# Remodelling a nanobody paratope against a bacterial DUF402 domain

## The site and the starting interface

The target was a DUF402 domain-containing protein from bacteria, and the binder was a nanobody of 113 residues. The chemical problem was one of mixed character. The site lay mostly on β-strands, where small hydrophobic side chains alternated with charged ones, so a binder had to cover greasy patches without burying charges unpaired. Structures and outcomes alike were computed: each verdict below came from a structure prediction model's score for the interface, and no assay was run.

Target sequence: MTHPIATAADWKNAPLPARHVALKLDFWLDAVDSACVRRGLIPLEMEDKWFLYCAGNTLYLHRSWTGLCIARVHFVPDGEGLRAVSAEVNRDPEQYAGTDDAADVALIEGMVRGLGASQQYRAARLAREHGWLTITPPE

Starting nanobody sequence: QVQLVESGGGLVQPGRSLRLSCAASGYTISNSLSAWYRQAPGKQRELVASIFGSSITYYADSVKGRFTISRDNGKNTVYLQMNSLKPEDTAVYYCNVNSDEYWGQGTQVTVSS

Co-folded model of the target and the binder:
């Protein structure tokens, strides 16, 4: 079982507040990682802290408990993949404690590049919940 | 109805400059991502430059230092200033705004050797 494709309807999600900053990004994702961006991430248990979904070429990053939008990450098609070119990051201290632009850039790239592993972990949990399943089709 | 009108292409000698314009109507570009792509004959369309906000820009390595993307929010227009043009810059240049896939029809740039 693969991780389902996340949409805005799958979890609570608040809009990005007026108090935000725009940050430059510059990293490239191949076709495989770009597909992970389009799939997003849906919380399955209380320890899952993030809800991510992609609409158009924008990835929205939400805290799962509150639905607060921490960032919007903007991509452009570039070759067979996607290039992250900018992000808008929450700067409302009532919603998000981060104030360090470089730390936010690193957090975003790390989360985006880690999407595949996070999706595989959740897919394995779903497979165990529905009984003994293999990742590959049985012969 | 969203329309993008590209202009400023033409035939120029190597080393010369051109300024491309993309005038948008029916869509306000100031809060969105704008980009220029180019496509040479027989090649895939490639990203040339993008701009978000007033100053968040990206440039392909092949044009970095020679091309400048900018915009005028009062005219709702995106620009590409192309300096030190080379024969390998010959292509149809396309304006793209917002990831809704709004595209211009393209403007030809030809740099003769």
């Amino acid at each position: 079982m693969t991780h389902p494709i996340a949409t805005a309807a799958d979890w609570k999600n608040a809009p990005l507040p007026a108090r935000h900053v725009a940050l430059k990004l510059d990293f490239w994702l191949d076709a495989v990682d770009s597909a992970c961006v389009r799939r997003g991430l849906i919380p399955l248990e209380m320890e899952d802290k993030w809800f991510l979904y992609c609409a158009g070429n924008t990835l929205y990053l939400h805290r799962s408990w509150t639905g607060l939008c921490i960032a919007r990450v903007h991509f452009v098609p570039d070759g067979e993949g996607l290039r992250a070119v900018s992000a808008e990051v929450n700067r409302d201290p009532e919603q998000y404690a981060g104030t360090d632009d470089a730390a936010d850039v690193a957090l975003i790239e790390g989360m985006v590049r880690g999407l595949g592993a996070s999706q595989q972990y959740r897919a394995a949990r779903l497979a165990r919940e529905h009984g003994w399943l293999t990742i590959t089709p049985p012969e | 109805q969203v329309q993008l009108v590209e202009s400023g292409g033409g035939l120029v000698q190597p080393g010369r400059s051109l300024r491309l314009s993309c005038a948008a109507s029916g869509y306000t570009i100031s809060n969105s991502l704008s980009a220029w792509y180019r496509q040479a004959p027989g090649k895939q369309r490639e990203l040339v430059a993008s701009i978000f906000g007033s100053s968040i820009t990206y440039y392909a390595d092949s044009v970095k230092g020679r091309f400048t993307i900018s915009r005028d929010n009062g005219k709702n227009t995106v620009y590409l200033q192309m300096n030190s043009l080379k024969p390998e810059d010959t292509a149809v240049y396309y304006c793209n705004v917002n990831s809704d896939e709004y595209w211009g029809q393209g403007t030809q740039v030809t740099v003769s050797s």

Residues are numbered sequentially along each chain, not by an antibody scheme. In the starting model, the binder's CDR2 supplied most of the contacts. Phe52 and Ile56 lay against the strand around the target's Ala22, Tyr58 reached the target's Arg83, and the backbone of Thr57 hydrogen-bonded to the target's Lys24. Leu33 of CDR1 and the framework residue Leu47 covered the target's Val76, while Ser99 of CDR3 met its Asn57. Each replacement below was made on the running best, which at the outset was this starting design.

## CDR2 along the target strands

The first step was Phe52 to Thr, in CDR2. Phe52 had rested on the target's Ala22, His74, Ser86 and Glu88. The Phe52 to Thr variant's affinity for the target was estimated to be higher than that of the running best, and the replacement was carried forward. Thr52 made only light contact with the target's Val85 and Ser86. Elsewhere, the binder's Ser54 gained a hydrogen bond to Glu88 and Ile56 reached Ser86, while Leu33 lost Val85. A likely reason is that a smaller, polar side chain suited the neighbourhood of Ser86 and Glu88 better than a large ring.

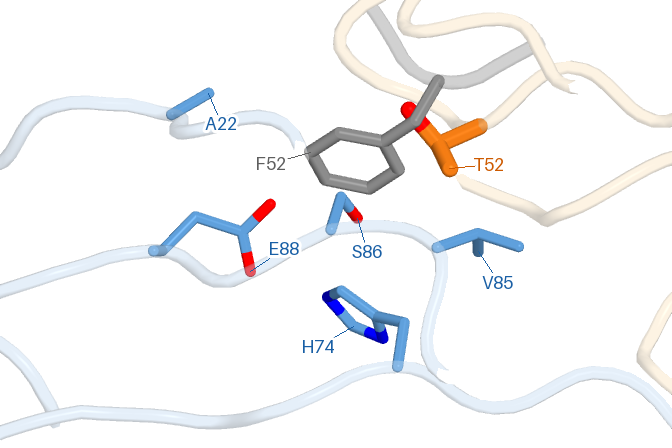
Close-up of Phe52 to Thr, with the old side chain in gray, the new one in orange and the target's Ala22, His74, Val85, Ser86 and Glu88 in blue. These views use one predicted model apiece and draw its polar contacts as dashes; a bond that most other predictions lack is treated as absent in the text.

The next step was Ser50 to Ile, also in CDR2, where Ser50 had only grazed the target's Val76 and Val85. Versus the running best, the Ser50 to Ile variant was probably the weaker binder, by a wide margin, and it was dropped. The model gave no dependable placement for the new interface, so its contacts cannot be read. The added bulk of isoleucine may have been more than this position could take.

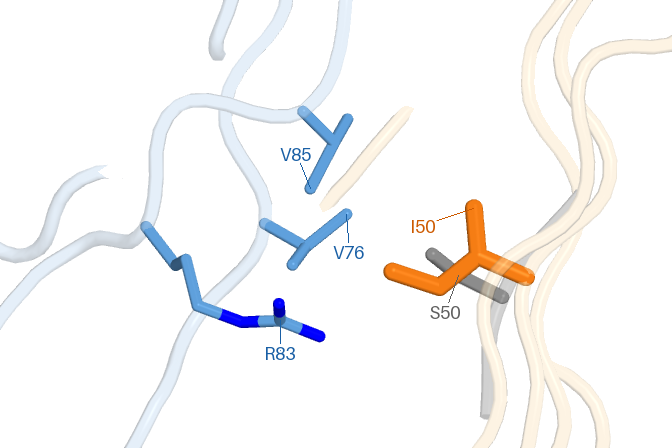
Close-up of Ser50 to Ile, with the target's Val76, Arg83 and Val85.

Tyr58 to Val followed. Tyr58, near the end of CDR2, had touched the target's Asp26, Arg83 and Val85 and hydrogen-bonded to Arg83. Computed against the running best, Tyr58 to Val came out strongly negative for binding, and Tyr58 was kept. Val58 retained only Val85. The binder's Tyr37 did gain contact with the target's Pro77, and the side chain of Ser99 a hydrogen bond to the backbone of Phe75, but Ser54 lost its bond to Glu88. Valine is smaller and cannot hydrogen-bond through its side chain, which probably explains much of the loss at Arg83.

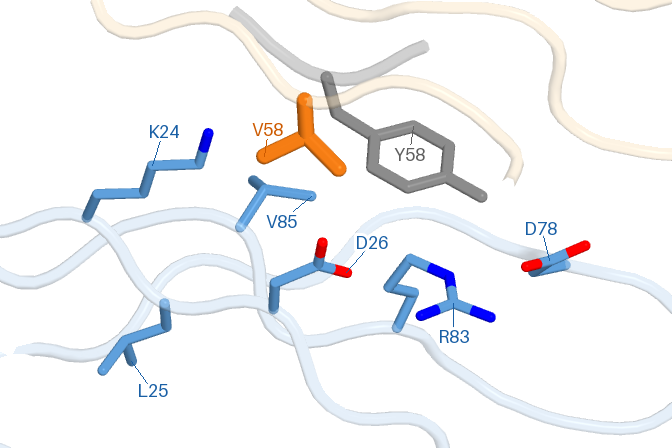
Close-up of Tyr58 to Val, with the target's Lys24, Leu25, Asp26, Asp78, Arg83 and Val85.

Thr57 to Lys altered the residue between those two stretches of contact. Thr57 had met the target through its backbone, which hydrogen-bonded to Lys24. Owing to Thr57 to Lys, the complex was predicted to weaken greatly, and the running best stood. No trustworthy arrangement of Lys57 emerged. One plausible cause is charge, since the replacement brought a second positive side chain towards the target's Lys24.

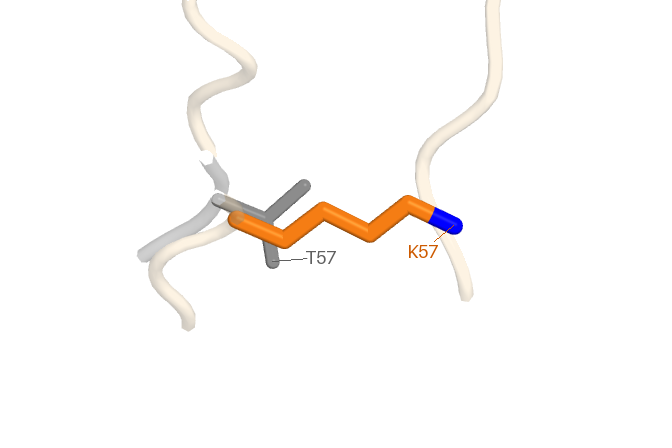
Close-up of Thr57 to Lys, with no target residue close enough to be drawn.

The next step joined two replacements, Ile56 to Gln and Tyr58 to Asp. Ile56 had covered the target's Ala22, Leu23, Lys24 and Ser86; Tyr58 had its contacts with Asp26, Arg83 and Val85. According to the structural model, Ile56 to Gln with Tyr58 to Asp sharply decreased binding to the target, and neither was retained. The predicted pose was too uncertain to interpret. Together the replacements removed a hydrophobic side chain and an aromatic one, a probable cost, though their shares cannot be separated.

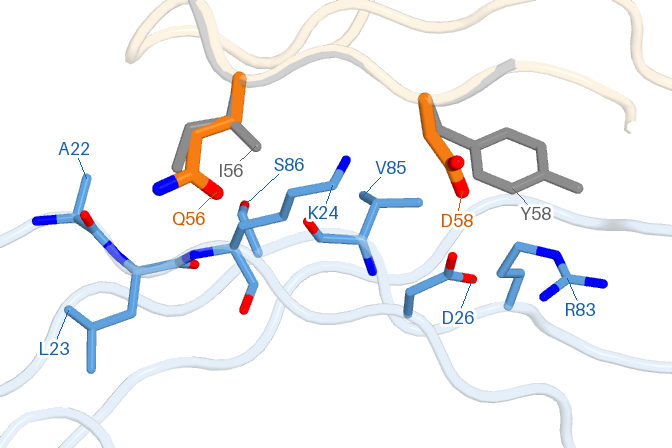
Close-up of Tyr58 to Asp and Ile56 to Gln, laid onto the earlier design's pose, with the target's Ala22, Leu23, Lys24, Asp26, Arg83, Val85 and Ser86.

Ser54 to Gly was then combined with Tyr58 to Leu. Ser54 had hydrogen-bonded to the target's Glu88, and Tyr58 to its Arg83. The affinity of the Ser54 to Gly, Tyr58 to Leu variant was estimated to be far lower than that of the running best, so both original residues stayed. The model could not place the altered loop with confidence. Neither glycine nor leucine has a polar side chain to renew those hydrogen bonds, which may account for the result without showing which loss mattered more.

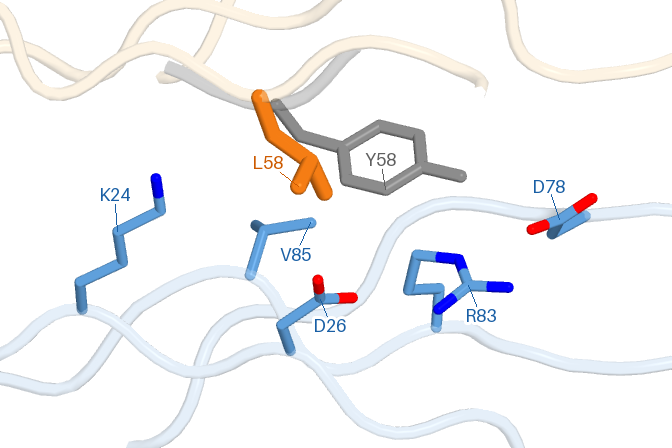
Close-up of Tyr58 to Leu, with the target's Lys24, Asp26, Asp78, Arg83 and Val85.

## CDR2 and CDR3 in combination

This step paired Tyr58 to Lys with Ser99 to Ala in CDR3. Tyr58 still held Arg83, and Ser99 both touched and hydrogen-bonded to the target's Asn57. Versus the running best, the Tyr58 to Lys, Ser99 to Ala variant was probably much the weaker binder, and it was set aside. Its interface was not resolved reliably. Lysine would have faced Arg83 with a like charge, a likely penalty, but the contribution of Ala99 remains unknown.

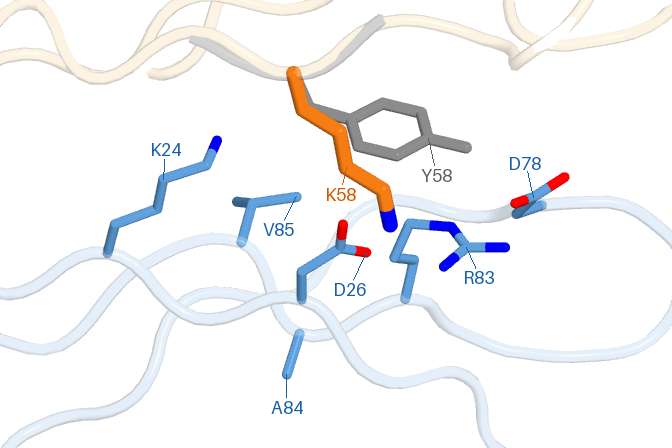
Close-up of Tyr58 to Lys, laid onto the earlier design's pose, with the target's Lys24, Asp26, Asp78, Arg83, Ala84 and Val85.

Ser54 to His and Ser99 to Thr were made together, at the residues holding the target's Glu88 and Asn57 respectively. Computed against the running best, the pair was negative for binding, though less drastically than the preceding replacements, and it was not kept. His54 lay against Ala22 and Glu88 but lost the hydrogen bond to Glu88. Thr99 kept both its contact and its hydrogen bond with Asn57. The lost bond may have contributed, but the contacts do not settle the matter.

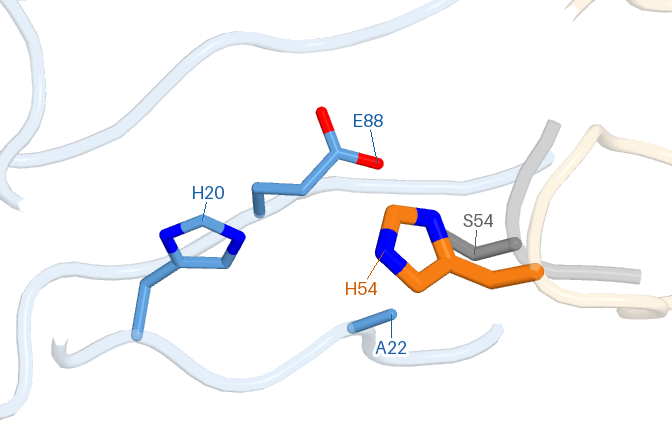
Close-up of Ser54 to His, with the target's His20, Ala22 and Glu88.

## CDR1 beside CDR2

Leu33 to Ile, in CDR1, was combined with Ile56 to Phe in CDR2. Leu33 had touched the target's Val76, and Ile56 its Ala22, Leu23, Lys24 and Ser86. Owing to Leu33 to Ile and Ile56 to Phe, the complex was predicted to strengthen greatly, and both became part of the running best. Ile33 touched His74 as well as Val76, and Phe56 covered the same four residues as before. Tyr37 gained Pro77, and Thr52 now rested more firmly on Val85 and Ser86. In exchange, Leu47 lost Val76, Tyr58 lost Val85 and Ser54 lost its hydrogen bond to Glu88. The larger aromatic surface at position 56 probably helped, but the pair was not separated here.

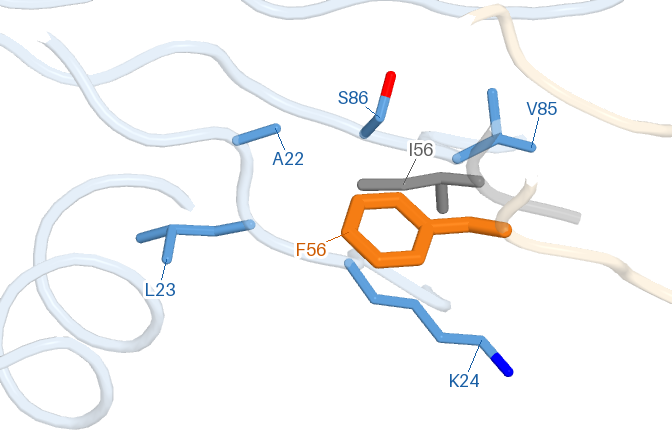
Close-up of Ile56 to Phe, with the target's Ala22, Leu23, Lys24, Val85 and Ser86.

## From the Ala22 strand to Pro77

Ser50 to Asp and Ser99 to Asn were tried next. Ser50 had merely brushed the target's Val85. Ser99 was now busier, hydrogen-bonding to Asn57 through its backbone as well as its side chain, and through its side chain to the backbone of Phe75. According to the structural model, Ser50 to Asp with Ser99 to Asn greatly decreased binding to the target, and both serines remained. No clear set of new contacts could be assigned. Placing a negative charge near hydrophobic Val85 may have been unfavourable, though the larger Asn99 could equally be responsible.

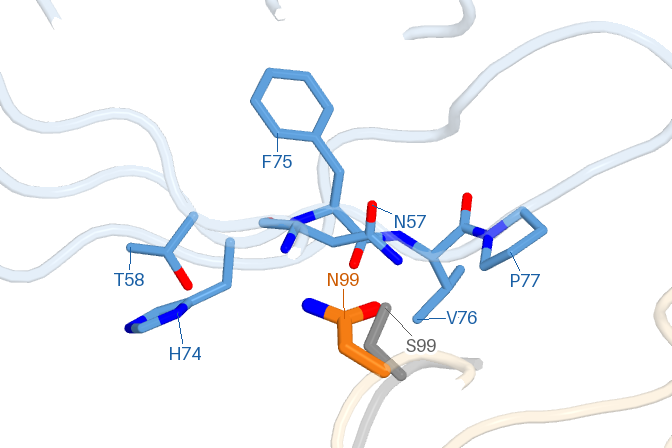
Close-up of Ser99 to Asn, laid onto the earlier design's pose, with the target's Asn57, Thr58, His74, Phe75, Val76 and Pro77.

Phe56 to Leu was a single replacement at the CDR2 residue covering the target's Ala22, Leu23, Lys24 and Ser86. The Phe56 to Leu variant's affinity for the target was estimated to be far lower than that of the running best, and Phe56 was retained. The model lost its confident view of the interface. Leucine is hydrophobic but smaller and not aromatic, so hydrophobicity alone was probably not enough here.

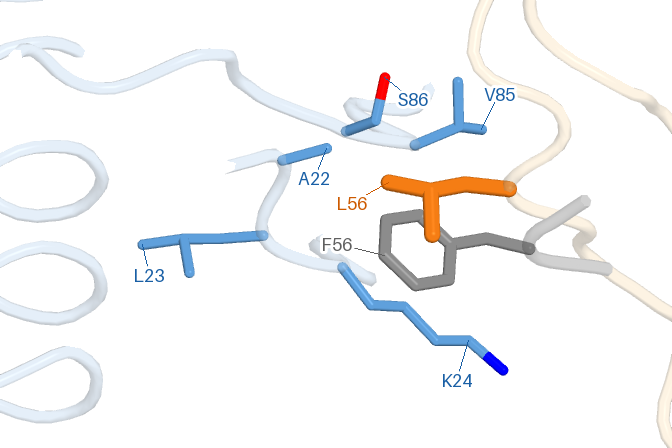
Close-up of Phe56 to Leu, with the target's Ala22, Leu23, Lys24, Val85 and Ser86.

Phe56 to Trp was accompanied by Asp100 to Glu in CDR3. Phe56 covered the same strand patch, while Asp100 touched the target's Pro77. Versus the running best, the Phe56 to Trp, Asp100 to Glu variant was probably the weaker binder by a large margin, and it was rejected. Its binding pose stayed ambiguous. Both new side chains are larger than the old ones, which may have disturbed the fit, but blame cannot be divided between them.

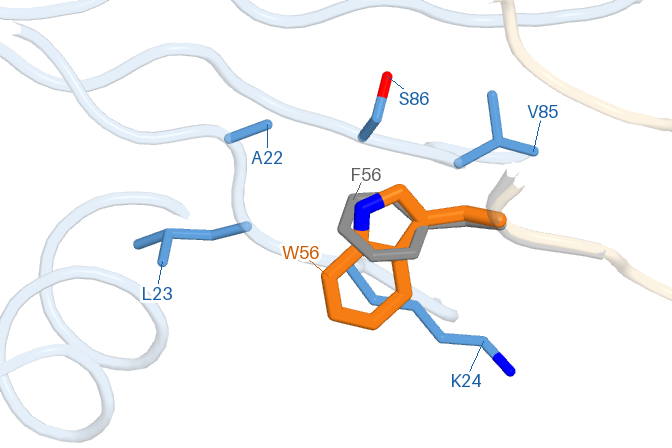
Close-up of Phe56 to Trp, laid onto the earlier design's pose, with the target's Ala22, Leu23, Lys24, Val85 and Ser86.

## The centre of the paratope

Thr52 to Phe restored the starting residue at position 52, now beside Ile33 and Phe56. Thr52 had rested on the target's Val85 and Ser86. Computed against the running best, Thr52 to Phe was strongly negative for binding, and Thr52 stayed. The new ring could not be positioned reliably. Its bulk is the likeliest problem, in keeping with the predicted gain when phenylalanine was first removed from this position.

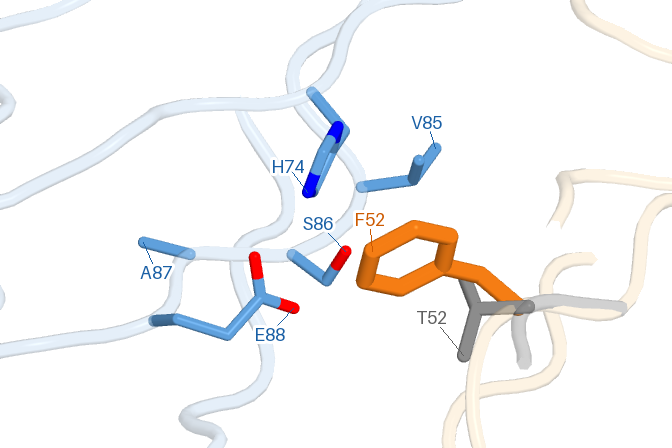
Close-up of Thr52 to Phe, laid onto the earlier design's pose, with the target's His74, Val85, Ser86, Ala87 and Glu88.

Ile33 to Met and Phe56 to Met came together. Ile33 had touched the target's His74 and Val76, and Phe56 its Ala22, Leu23, Lys24 and Ser86. Owing to Ile33 to Met and Phe56 to Met, the complex was predicted to weaken greatly, and neither methionine was adopted. The contacts that replaced the old ones could not be established. Methionine is hydrophobic but flexible and lacks an aromatic ring, so the loss of Phe56 may have weighed here, with any effect of Met33 hidden beneath it.

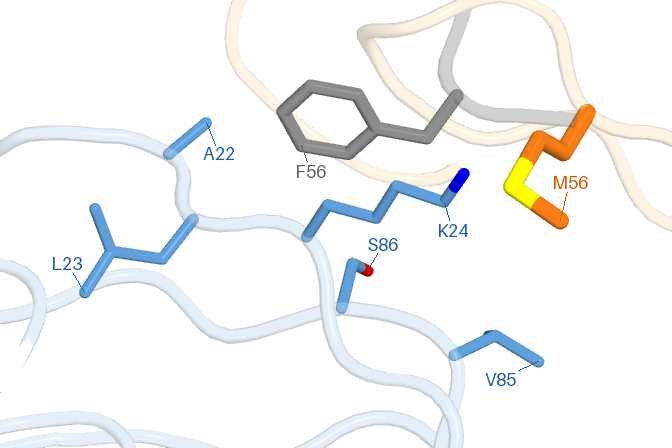
Close-up of Phe56 to Met, with the target's Ala22, Leu23, Lys24, Val85 and Ser86.

Ile33 to Ser was joined to Ser99 to Tyr. Ile33 held the target's His74 and Val76, and Ser99 its hydrogen bonds to Asn57 and the backbone of Phe75. According to the structural model, Ile33 to Ser with Ser99 to Tyr markedly decreased binding to the target, and the running best was unchanged. The prediction offered no firm pose. The pair exchanged a hydrophobic residue for a polar one and a small residue for a bulky one; either could plausibly have done the harm.

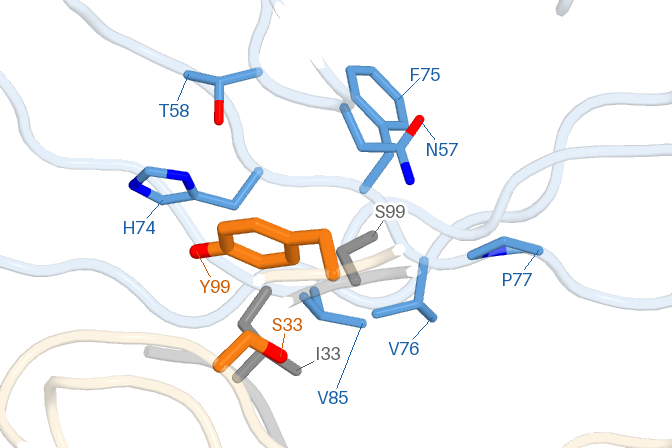
Close-up of Ser99 to Tyr and Ile33 to Ser, with the target's Asn57, Thr58, His74, Phe75, Val76, Pro77 and Val85.

Ser54 to Asp was combined with Asn98 to Gly in CDR3. Ser54 had only skimmed the target's Ala22, and Asn98 had no steady contact with the target. The affinity of the Ser54 to Asp, Asn98 to Gly variant was estimated to be higher than that of the running best, and both replacements were carried forward. Asp54 made fuller contact with Ala22 but stood close to Glu88, which bears the same charge. Gly98 still touched nothing steadily, and Thr52 lost Ser86. These contacts do not explain the gain.

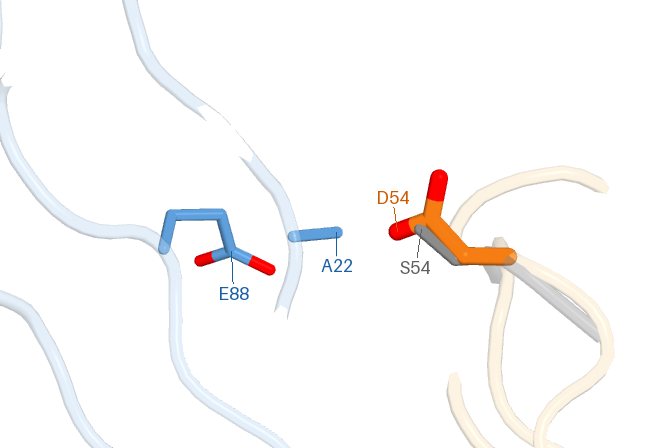
Close-up of Ser54 to Asp, with the target's Ala22 and Glu88.

## The finished interface

This last variant was the overall best, predicted to bind far better than the starting design. It carried Ile33, Thr52, Asp54, Phe56 and Gly98.

Final nanobody sequence: QVQLVESGGGLVQPGRSLRLSCAASGYTISNSISAWYRQAPGKQRELVASITGDSFTYYADSVKGRFTISRDNGKNTVYLQMNSLKPEDTAVYYCNVGSDEYWGQGTQVTVSS

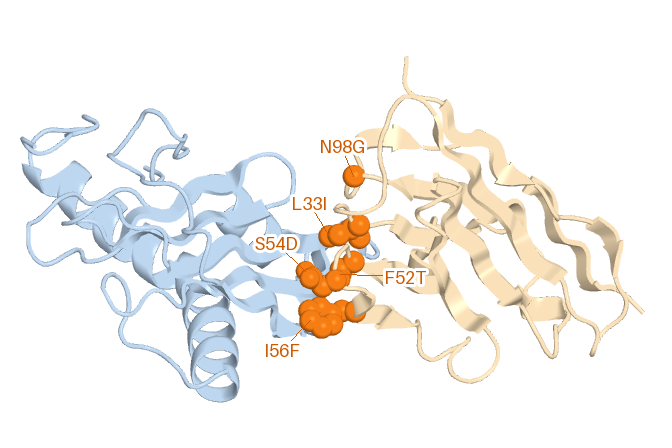
The whole final complex, with the target in pale blue, the binder in pale orange and the side chains that differ from the start as orange spheres.

## What this target wants from a binder

The predictions favored an aromatic side chain of phenylalanine's size at position 56, over the target's Ala22, Leu23, Lys24 and Ser86. Leucine alone was predicted to be far weaker there; tryptophan and methionine also fared badly, but with partners. Beside it, position 52 favored small, polar threonine over phenylalanine, in both backgrounds tested.

Tyrosine was favored at position 58, where it could both touch and hydrogen-bond to the target's Arg83. Valine alone was much worse, and aspartate, leucine and lysine each failed in combinations. At position 57, threonine was favored over lysine, whose positive charge would approach the target's Lys24.

Position 50 appeared to need a small residue: isoleucine alone was strongly disfavored, and aspartate failed alongside another change. Serine at position 99 was kept throughout, with its hydrogen bonds to the target's Asn57 and Phe75 backbone. Alanine, threonine, asparagine and tyrosine all lost there, but never alone. Isoleucine at position 33 suited His74 and Val76, though its gain arrived with Phe56.

The case for Asp54 is less secure, because it came with Gly98 and sits near the target's Glu88. Overall, the predictions favored filling the Ala22 patch with one well-sized ring, keeping its neighbours small, preserving the polar contacts at Arg83 and Asn57, and avoiding positive charge near Lys24 and Arg83.